# Substitutions in a minibinder against a bacterial deaminase-reductase domain

The target was a bacterial bifunctional deaminase-reductase C-terminal domain-containing protein.

Target sequence: MSEDRKVVLFIATSLDGYIATEEEKLDWLFEVDGEGDNGISDFYQTVDTVLMGRRTYDWINNTINMNEYPYKDKKSFIFTRSTTYEEKEHIQFINQDAHVFVRNLKRKQGKNIWLLGGGQLVTSFIEKDLVDEVIITVAPKLIGTGIPLFIKGKYKMNLSLEGVQTFNQFVELHYKVKKD

Starting binder sequence: SDELREEIISLKNILNKLLEKVEESSKKRRENGEDRDDFYDKLFGINTIVFFLLMKIRERKKKLQ

Computed backbone of the complex, before any changes:
């Protein structure tokens, strides 16, 4: 019986594997037609925790008033090596090895854990075999060049297909990471 | 309902602030000659948040109908 919480990567990409254009724009996501049921609430209900790196958090904190933070009903853990941070409700800073912290977290009672980003945190988790599920939503766009979803690195990951869903013109690919 | 309409407005406002800040951050990076690799780290998280808000807005708009 495996009762460990799952660490889930959830992200959108162009068909050719980019998360942003060469000009660092996200407008291609908004050019996809359609409204309606798209599984976002179903996914959001499967997680109770959000993981992010300090740079992603700082960018959000410098961009919006934190009472507008969209994940207030979840616990957010922010990984940092700094001792300079301002605690907020729902947000806890973790100044310890992220891998050790998350392994312990996975053994506790709870729902799944959303690995939100940034890119360096995600790459680190892939390298340490800490990602359990990968949900990638593909937009019907070729943008030709841009910022890649997965940068070049020393990681290999074998995946099992769990499901494929369509939400209007998006295709959602749900994979589990194979354990050896 | 009024609560659902208010939620959609709030989500749109958040999304617009994020998109405006992305444009501003990108311009500042280019003007300062900053390394794209650092901005890639942020863009990963930004894509995730923007996509979440977009899908949430689309879902909520359907419920109003």
């Amino acid at each position: 019986m495996s009762e460990d919480r799952k660490v889930v990567l959830f992200i959108a990409t162009s068909l050719d594997g980019y998360i942003a254009t060469e000009e660092e724009k996200l407008d291609w996501l908004f050019e996809v037609d359609g409204e309606g049921d798209n599984g976002i609430s179903d996914f959001y209900q499967t997680v109770d925790t959000v993981l992010m790196g300090r740079r992603t958090y700082d960018w959000i904190n410098n961009t919006i008033n934190m009472n507008e933070y969209p994940y207030k009903d979840k616990k957010s853990f922010i990984f940092t090596r700094s001792t300079t941070y301002e605690e907020k409700e729902h947000i806890q800073f973790i100044n310890q090895d992220a891998h050790v912290f998350v392994r312990n977290l996975k053994r506790k009672q709870g729902k799944n854990i959303w690995l939100l980003g940034g890119g360096q945190l995600v790459t680190s988790f892939i390298e340490k075999d800490l990602v359990d599920e990968v949900i990638i939503t593909v937009a019907p766009k070729l943008i030709g060049t841009g910022i890649p979803l997965f940068i070049k690195g020393k990681y290999k990951m074998n995946l099992s297909l769990e499901g494929v869903q369509t939400f209007n013109q998006f295709v959602e690919l749900h994979y589990k990471v194979k354990k050896d | 309902s009024d609560e659902l309409r208010e939620e959609i407005i709030s989500l749109k406002n958040i999304l617009n602030k994020l998109l405006e800040k992305v444009e501003e951050s990108s311009k500042k990076r280019r003007e300062n000659g900053e390394d794209r690799d650092d901005f890639y780290d942020k863009l990963f998280g930004i894509n995730t948040i923007v996509f979440f808000l977009l899908m949430k807005i689309r879902e909520r708009k359907k419920k109003l109908q």

Every structure and outcome described here was computed, and none was measured.

Mutant 1. The outcome of changing the starting binder, our first reference, by L to R at position 18, V to Y at 50 and R to F at 58 was a large predicted loss of binding. R18 left the target's W59, Y50 left its L26, and F58 could not keep arginine's hydrogen bonds to the target backbone at V32 and G34. Any of these may have contributed.

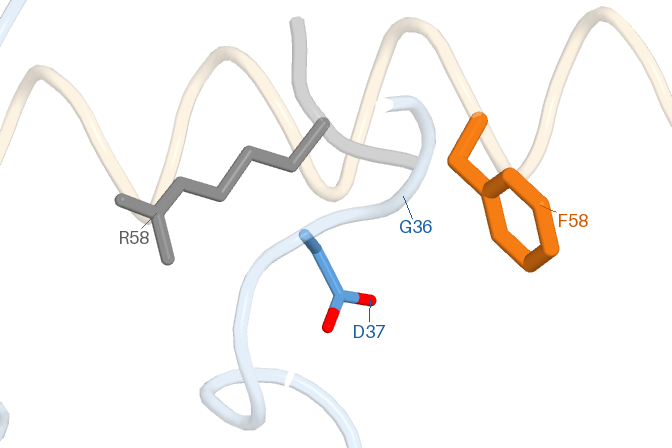
R to F at binder position 58 near target G36 and D37, with the old binder overlaid on the new pose (old side chain gray, new orange, target residues blue). These views use one predicted model apiece and draw its polar contacts as dashes; the text follows the consensus of the predictions, so the two can differ.

Mutant 2. Carrying R to E at position 36, F to S at 44 and V to I at 50, the binder was predicted to attach about as firmly. I50 stayed against target F30, but E36 lost the salt bridges to target E22 and E24, and serine largely vacated the hydrophobic pocket F44 had filled. The contacts did not explain this tolerance.

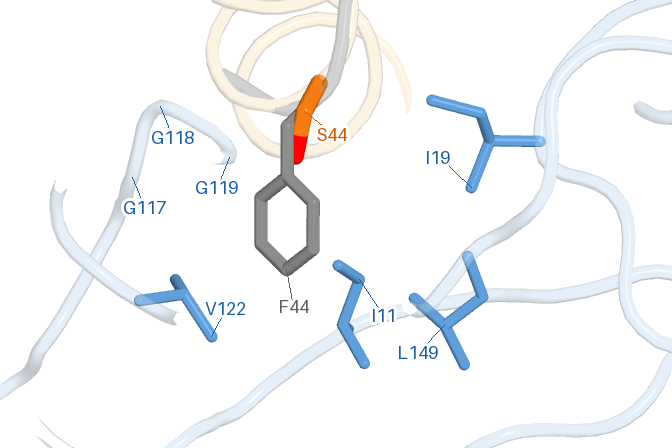
F to S at binder position 44, with target I11, I19, V122 and L149.

Mutant 3. A variant with F to K at position 44, N to D at 47 and K to L at 61 was built from the reference and modelled as neither stronger nor weaker. K44 reached only target G118 and G119, D47 lost asparagine's backbone hydrogen bonds, and L61 dropped the salt bridge to target E35. Again, F44 seemed surprisingly dispensable.

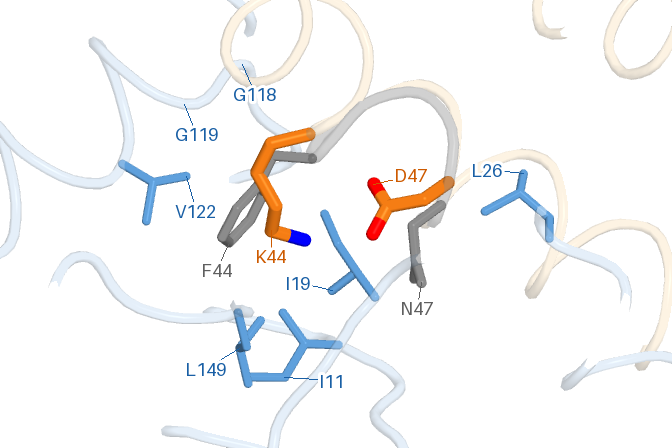
F to K at binder position 44 and N to D at 47, with target I11, I19 and G119.

Mutant 4. On introducing L to I at position 15, V to A at 22 and E to D at 59, we saw steady predicted binding. I15 still met target F30, A22 only grazed target W59, and D59 remained near the like-charged target D37 while losing a hydrogen bond to S41. These contacts appeared to tolerate modest changes.

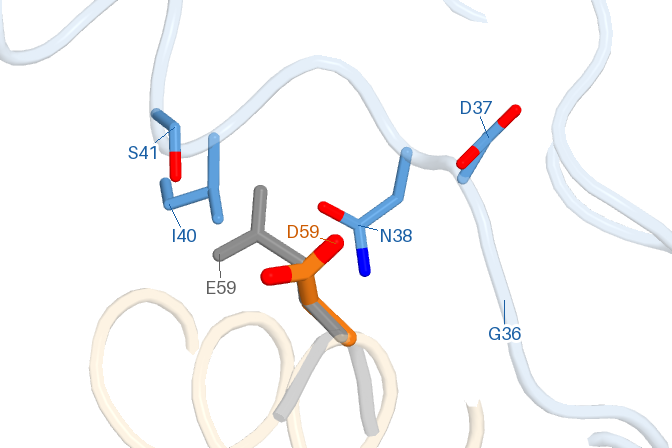
E to D at binder position 59, with target D37, I40 and S41.

Mutant 5. Together, Y to H at position 40, I to P at 46 and E to K at 59 were expected to leave binding essentially unchanged. H40 traded most of tyrosine's contacts for a hydrogen bond to target E24, and P46 kept touching target W59. K59 removed the charge conflict with target D37, perhaps offsetting proline's usual cost in a helix.

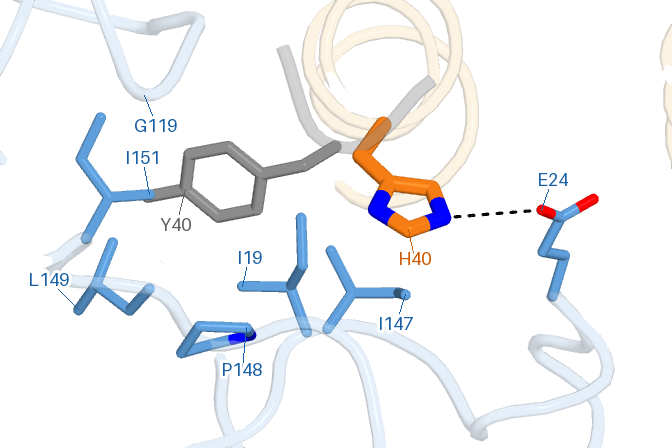
Y to H at binder position 40, with target E24, I147 and L149.

Mutant 6. Against the reference, L to F at position 18, S to H at 26 and R to E at 36 gave a tie in predicted binding. F18 kept target W59 and T63 and added I60 and I64, suggesting room for a larger hydrophobic group. H26 preserved the hydrogen bond to target E24, while E36 again made no lasting contact.

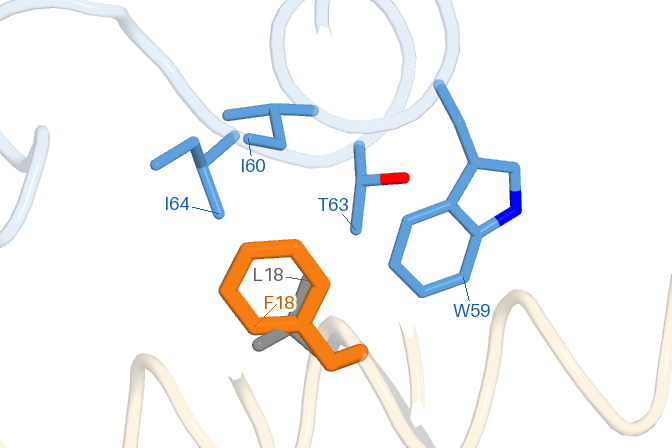
L to F at binder position 18, with target W59, I60, T63 and I64.

Mutant 7. The outcome of L to P at position 18, S to R at 26 and L to Q at 54 was a steep fall in computed binding. P18 lost target T63 and may have distorted the first helix, while R26 left target E24 for the E22 backbone. Q54 gained hydrogen bonds but placed a polar group where leucine had covered target L29 and F30.

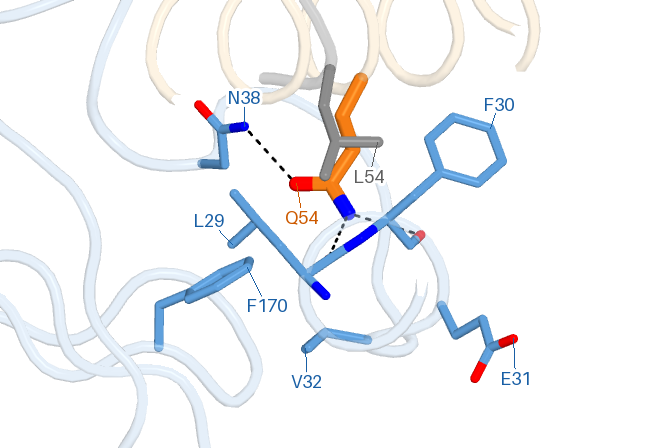
L to Q at binder position 54, with target L29, F30, N38 and F170.

Mutant 8. With S to Y at position 26, D to L at 41 and E to D at 59, the binder was predicted to attach less firmly. Y26 lost the hydrogen bond to target E24. L41 kept its main-chain bond to target G119 but lacked aspartate's side-chain bonds to the G119 and Q120 backbone. Since mutant 4 had tolerated D59, these polar losses were the likelier causes.

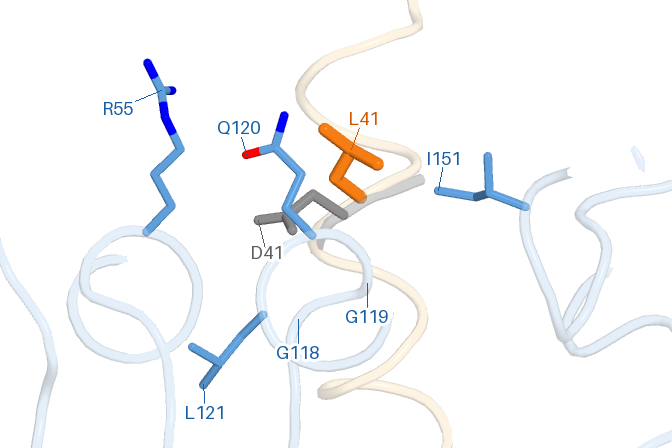
D to L at binder position 41, with target G118, G119 and Q120.

Mutant 9. The variant with V to A at position 22, F to R at 39 and N to I at 47 was modelled as the stronger binder. R39 formed salt bridges with target E22 and E24, and I47 exchanged hydrogen bonds for hydrophobic contact extending to target L26 and W28. A22 only brushed target W59. All three substitutions entered the reference.

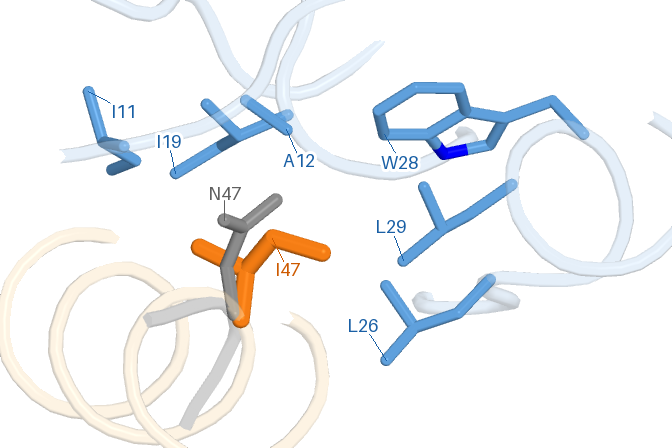
N to I at binder position 47, with target I11, I19, L26 and W28.

Mutant 10. When we introduced D to I at position 38, K to D at 42 and F to Y at 51, predicted binding tightened. I38 gave up a salt bridge to target R55, but D42 formed one where lysine had offered a like charge. Y51 kept most of the ring's contacts and added a hydrogen bond to target N38. Their separate contributions were unresolved, and all three were carried forward.

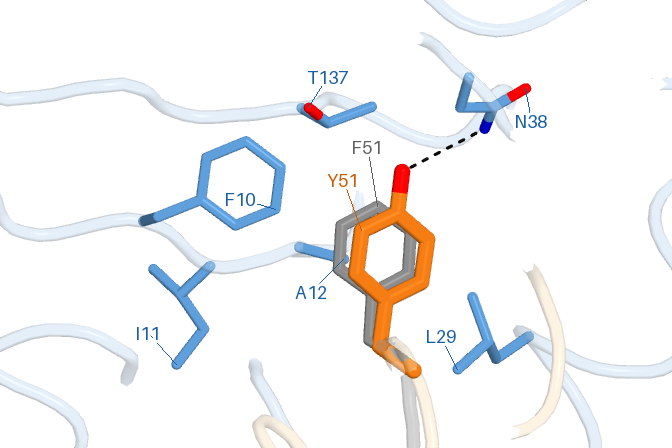
F to Y at binder position 51, with target F10, L29, N38 and T137.

Mutant 11. The combination of N to A at position 13, Y to E at 40 and L to R at 54 was expected to weaken binding. Position 13 made no lasting contact either way. E40 lost target G119 and L149, and R54 lost target L29, so charge probably suited one or both of these largely nonpolar sites poorly.

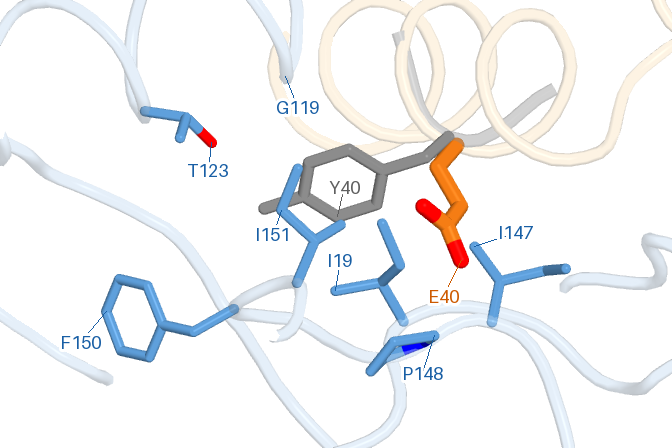
Y to E at binder position 40, with target G119, I147, P148 and I151.

Mutant 12. Comparing Y to H at position 40, I to N at 47 and T to S at 48 with the reference gave a predicted draw. H40 and S48 kept hydrogen bonds to the backbone of target L149 and L116, respectively, and N47 recovered its original ones. Tolerance of this reversal suggested that I47 alone had not driven mutant 9's gain.

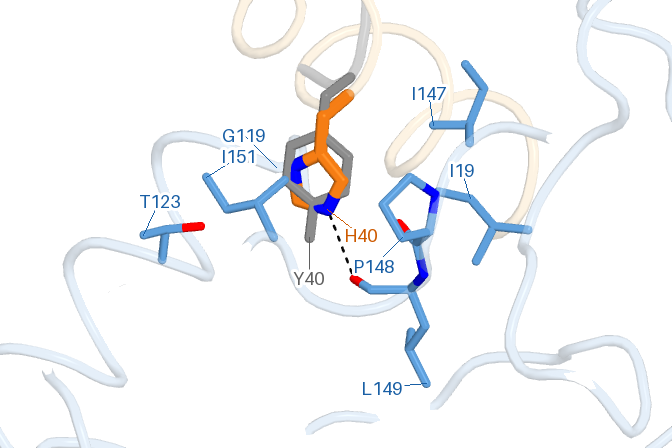
Y to H at binder position 40, with target I147, P148, L149 and I151.

Mutant 13. The outcome of S to N at position 26, T to F at 48 and F to I at 52 was a severe predicted loss of binding. No reliable bound structure emerged, so new contacts could not be read. Phenylalanine may have crowded threonine's site beside target W114 and L116, and isoleucine may have underfilled the space by target Y44 and Y71.

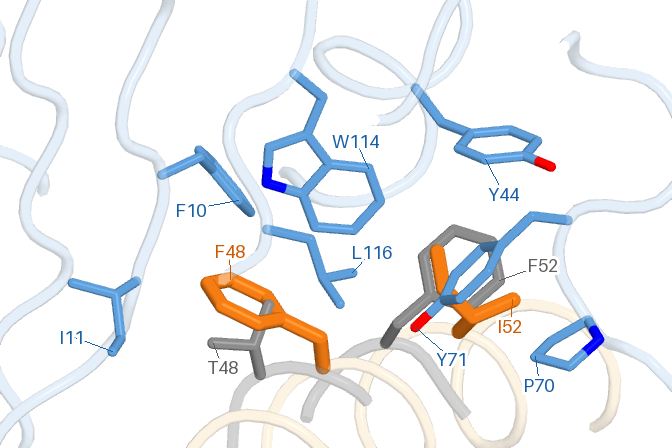
T to F at binder position 48 and F to I at 52, with target Y44, Y71, W114 and L116.

Mutant 14. Bearing R to Y at position 29, V to K at 50 and M to T at 55, the binder was predicted to hold far less firmly. Y29 lost a salt bridge to target E24, and T55 no longer touched target N38. K50 lost target F30 and brought charge beside L26, a plausible penalty at a site where isoleucine had been tolerated.

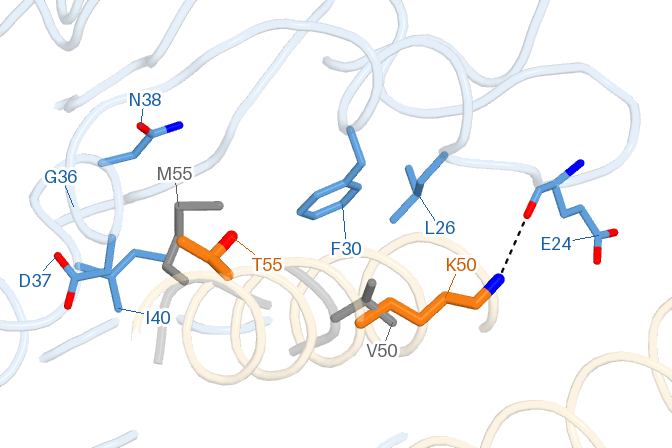
M to T at binder position 55 and V to K at 50, with target L26, F30, N38 and I40.

Mutant 15. The variant with T to A at position 48, L to M at 53 and M to R at 55 was computed to be much the weaker binder. A48 lacked the hydroxyl that threonine and serine had offered the target's L116 backbone. M53 lost target P70, and R55 swung from target D37 and N38 toward S41 and Y44. No single cause was isolated.

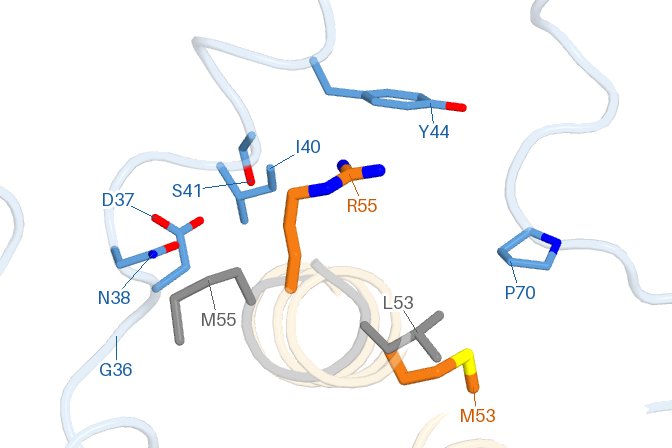
M to R at binder position 55 and L to M at 53, with target N38, I40, Y44 and P70.

Mutant 16. After introducing L to E at position 18, I to V at 47 and R to K at 58, we saw much looser predicted binding. E18 lost target W59 and I64, V47 fell short of target W28, and K58 rearranged arginine's hydrogen bonds, losing target E35 and N38. As in mutant 1, charge at position 18 and removal of R58 came together, so their effects could not be separated.

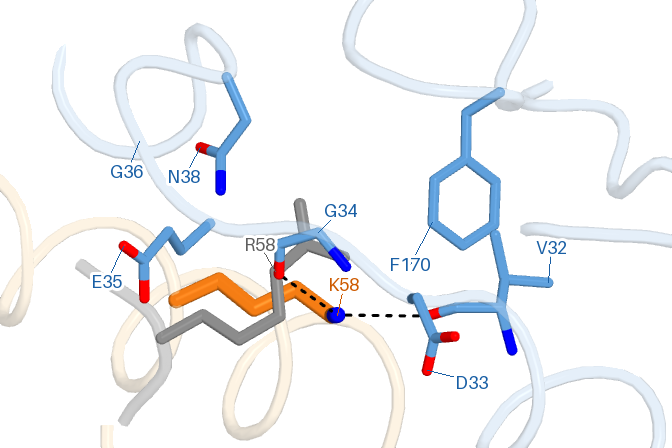
R to K at binder position 58, with target V32, G34, E35, G36 and N38.

The best design overall was mutant 10, which also carried the substitutions of mutant 9.

Final binder sequence: SDELREEIISLKNILNKLLEKAEESSKKRRENGEDRDIRYDDLFGIITIVYFLLMKIRERKKKLQ

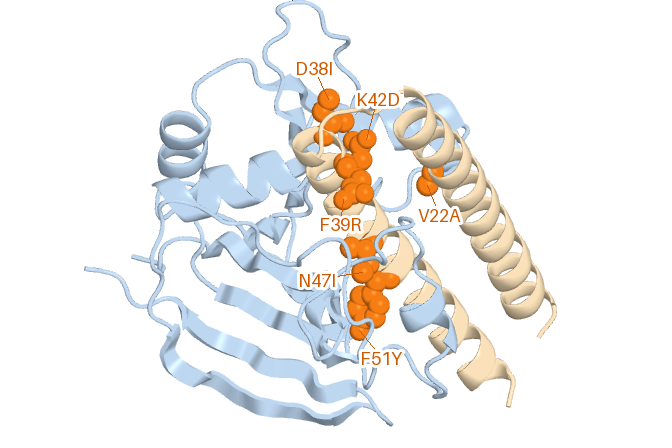
The final complex, with the target pale blue, the binder pale orange and side chains that differ from the start as orange spheres.

The predictions favored a largely hydrophobic second helix, supported in the first helix by leucine or phenylalanine at binder position 18 against target W59. The preferred binder had valine or isoleucine at 50 and leucine at 54 against target F30, a small hydroxyl side chain at 48 for the target's L116 backbone, aromatic rings at 51 and 52, and methionine at 55. Position 47 accepted isoleucine or asparagine, position 40 accepted tyrosine or histidine, and F44 was replaceable despite its extensive contacts.

Among polar contacts, the predictions favored binder R39 facing target E22 and E24, binder D42 facing target R55, and binder D41 and R58 bonding to the target backbone. They argued against charge at binder positions 18, 40, 50, 54 and 55, proline at 18, and bulk or loss of the hydroxyl at 48. Because substitutions always came in threes, each of these preferences remained an inference.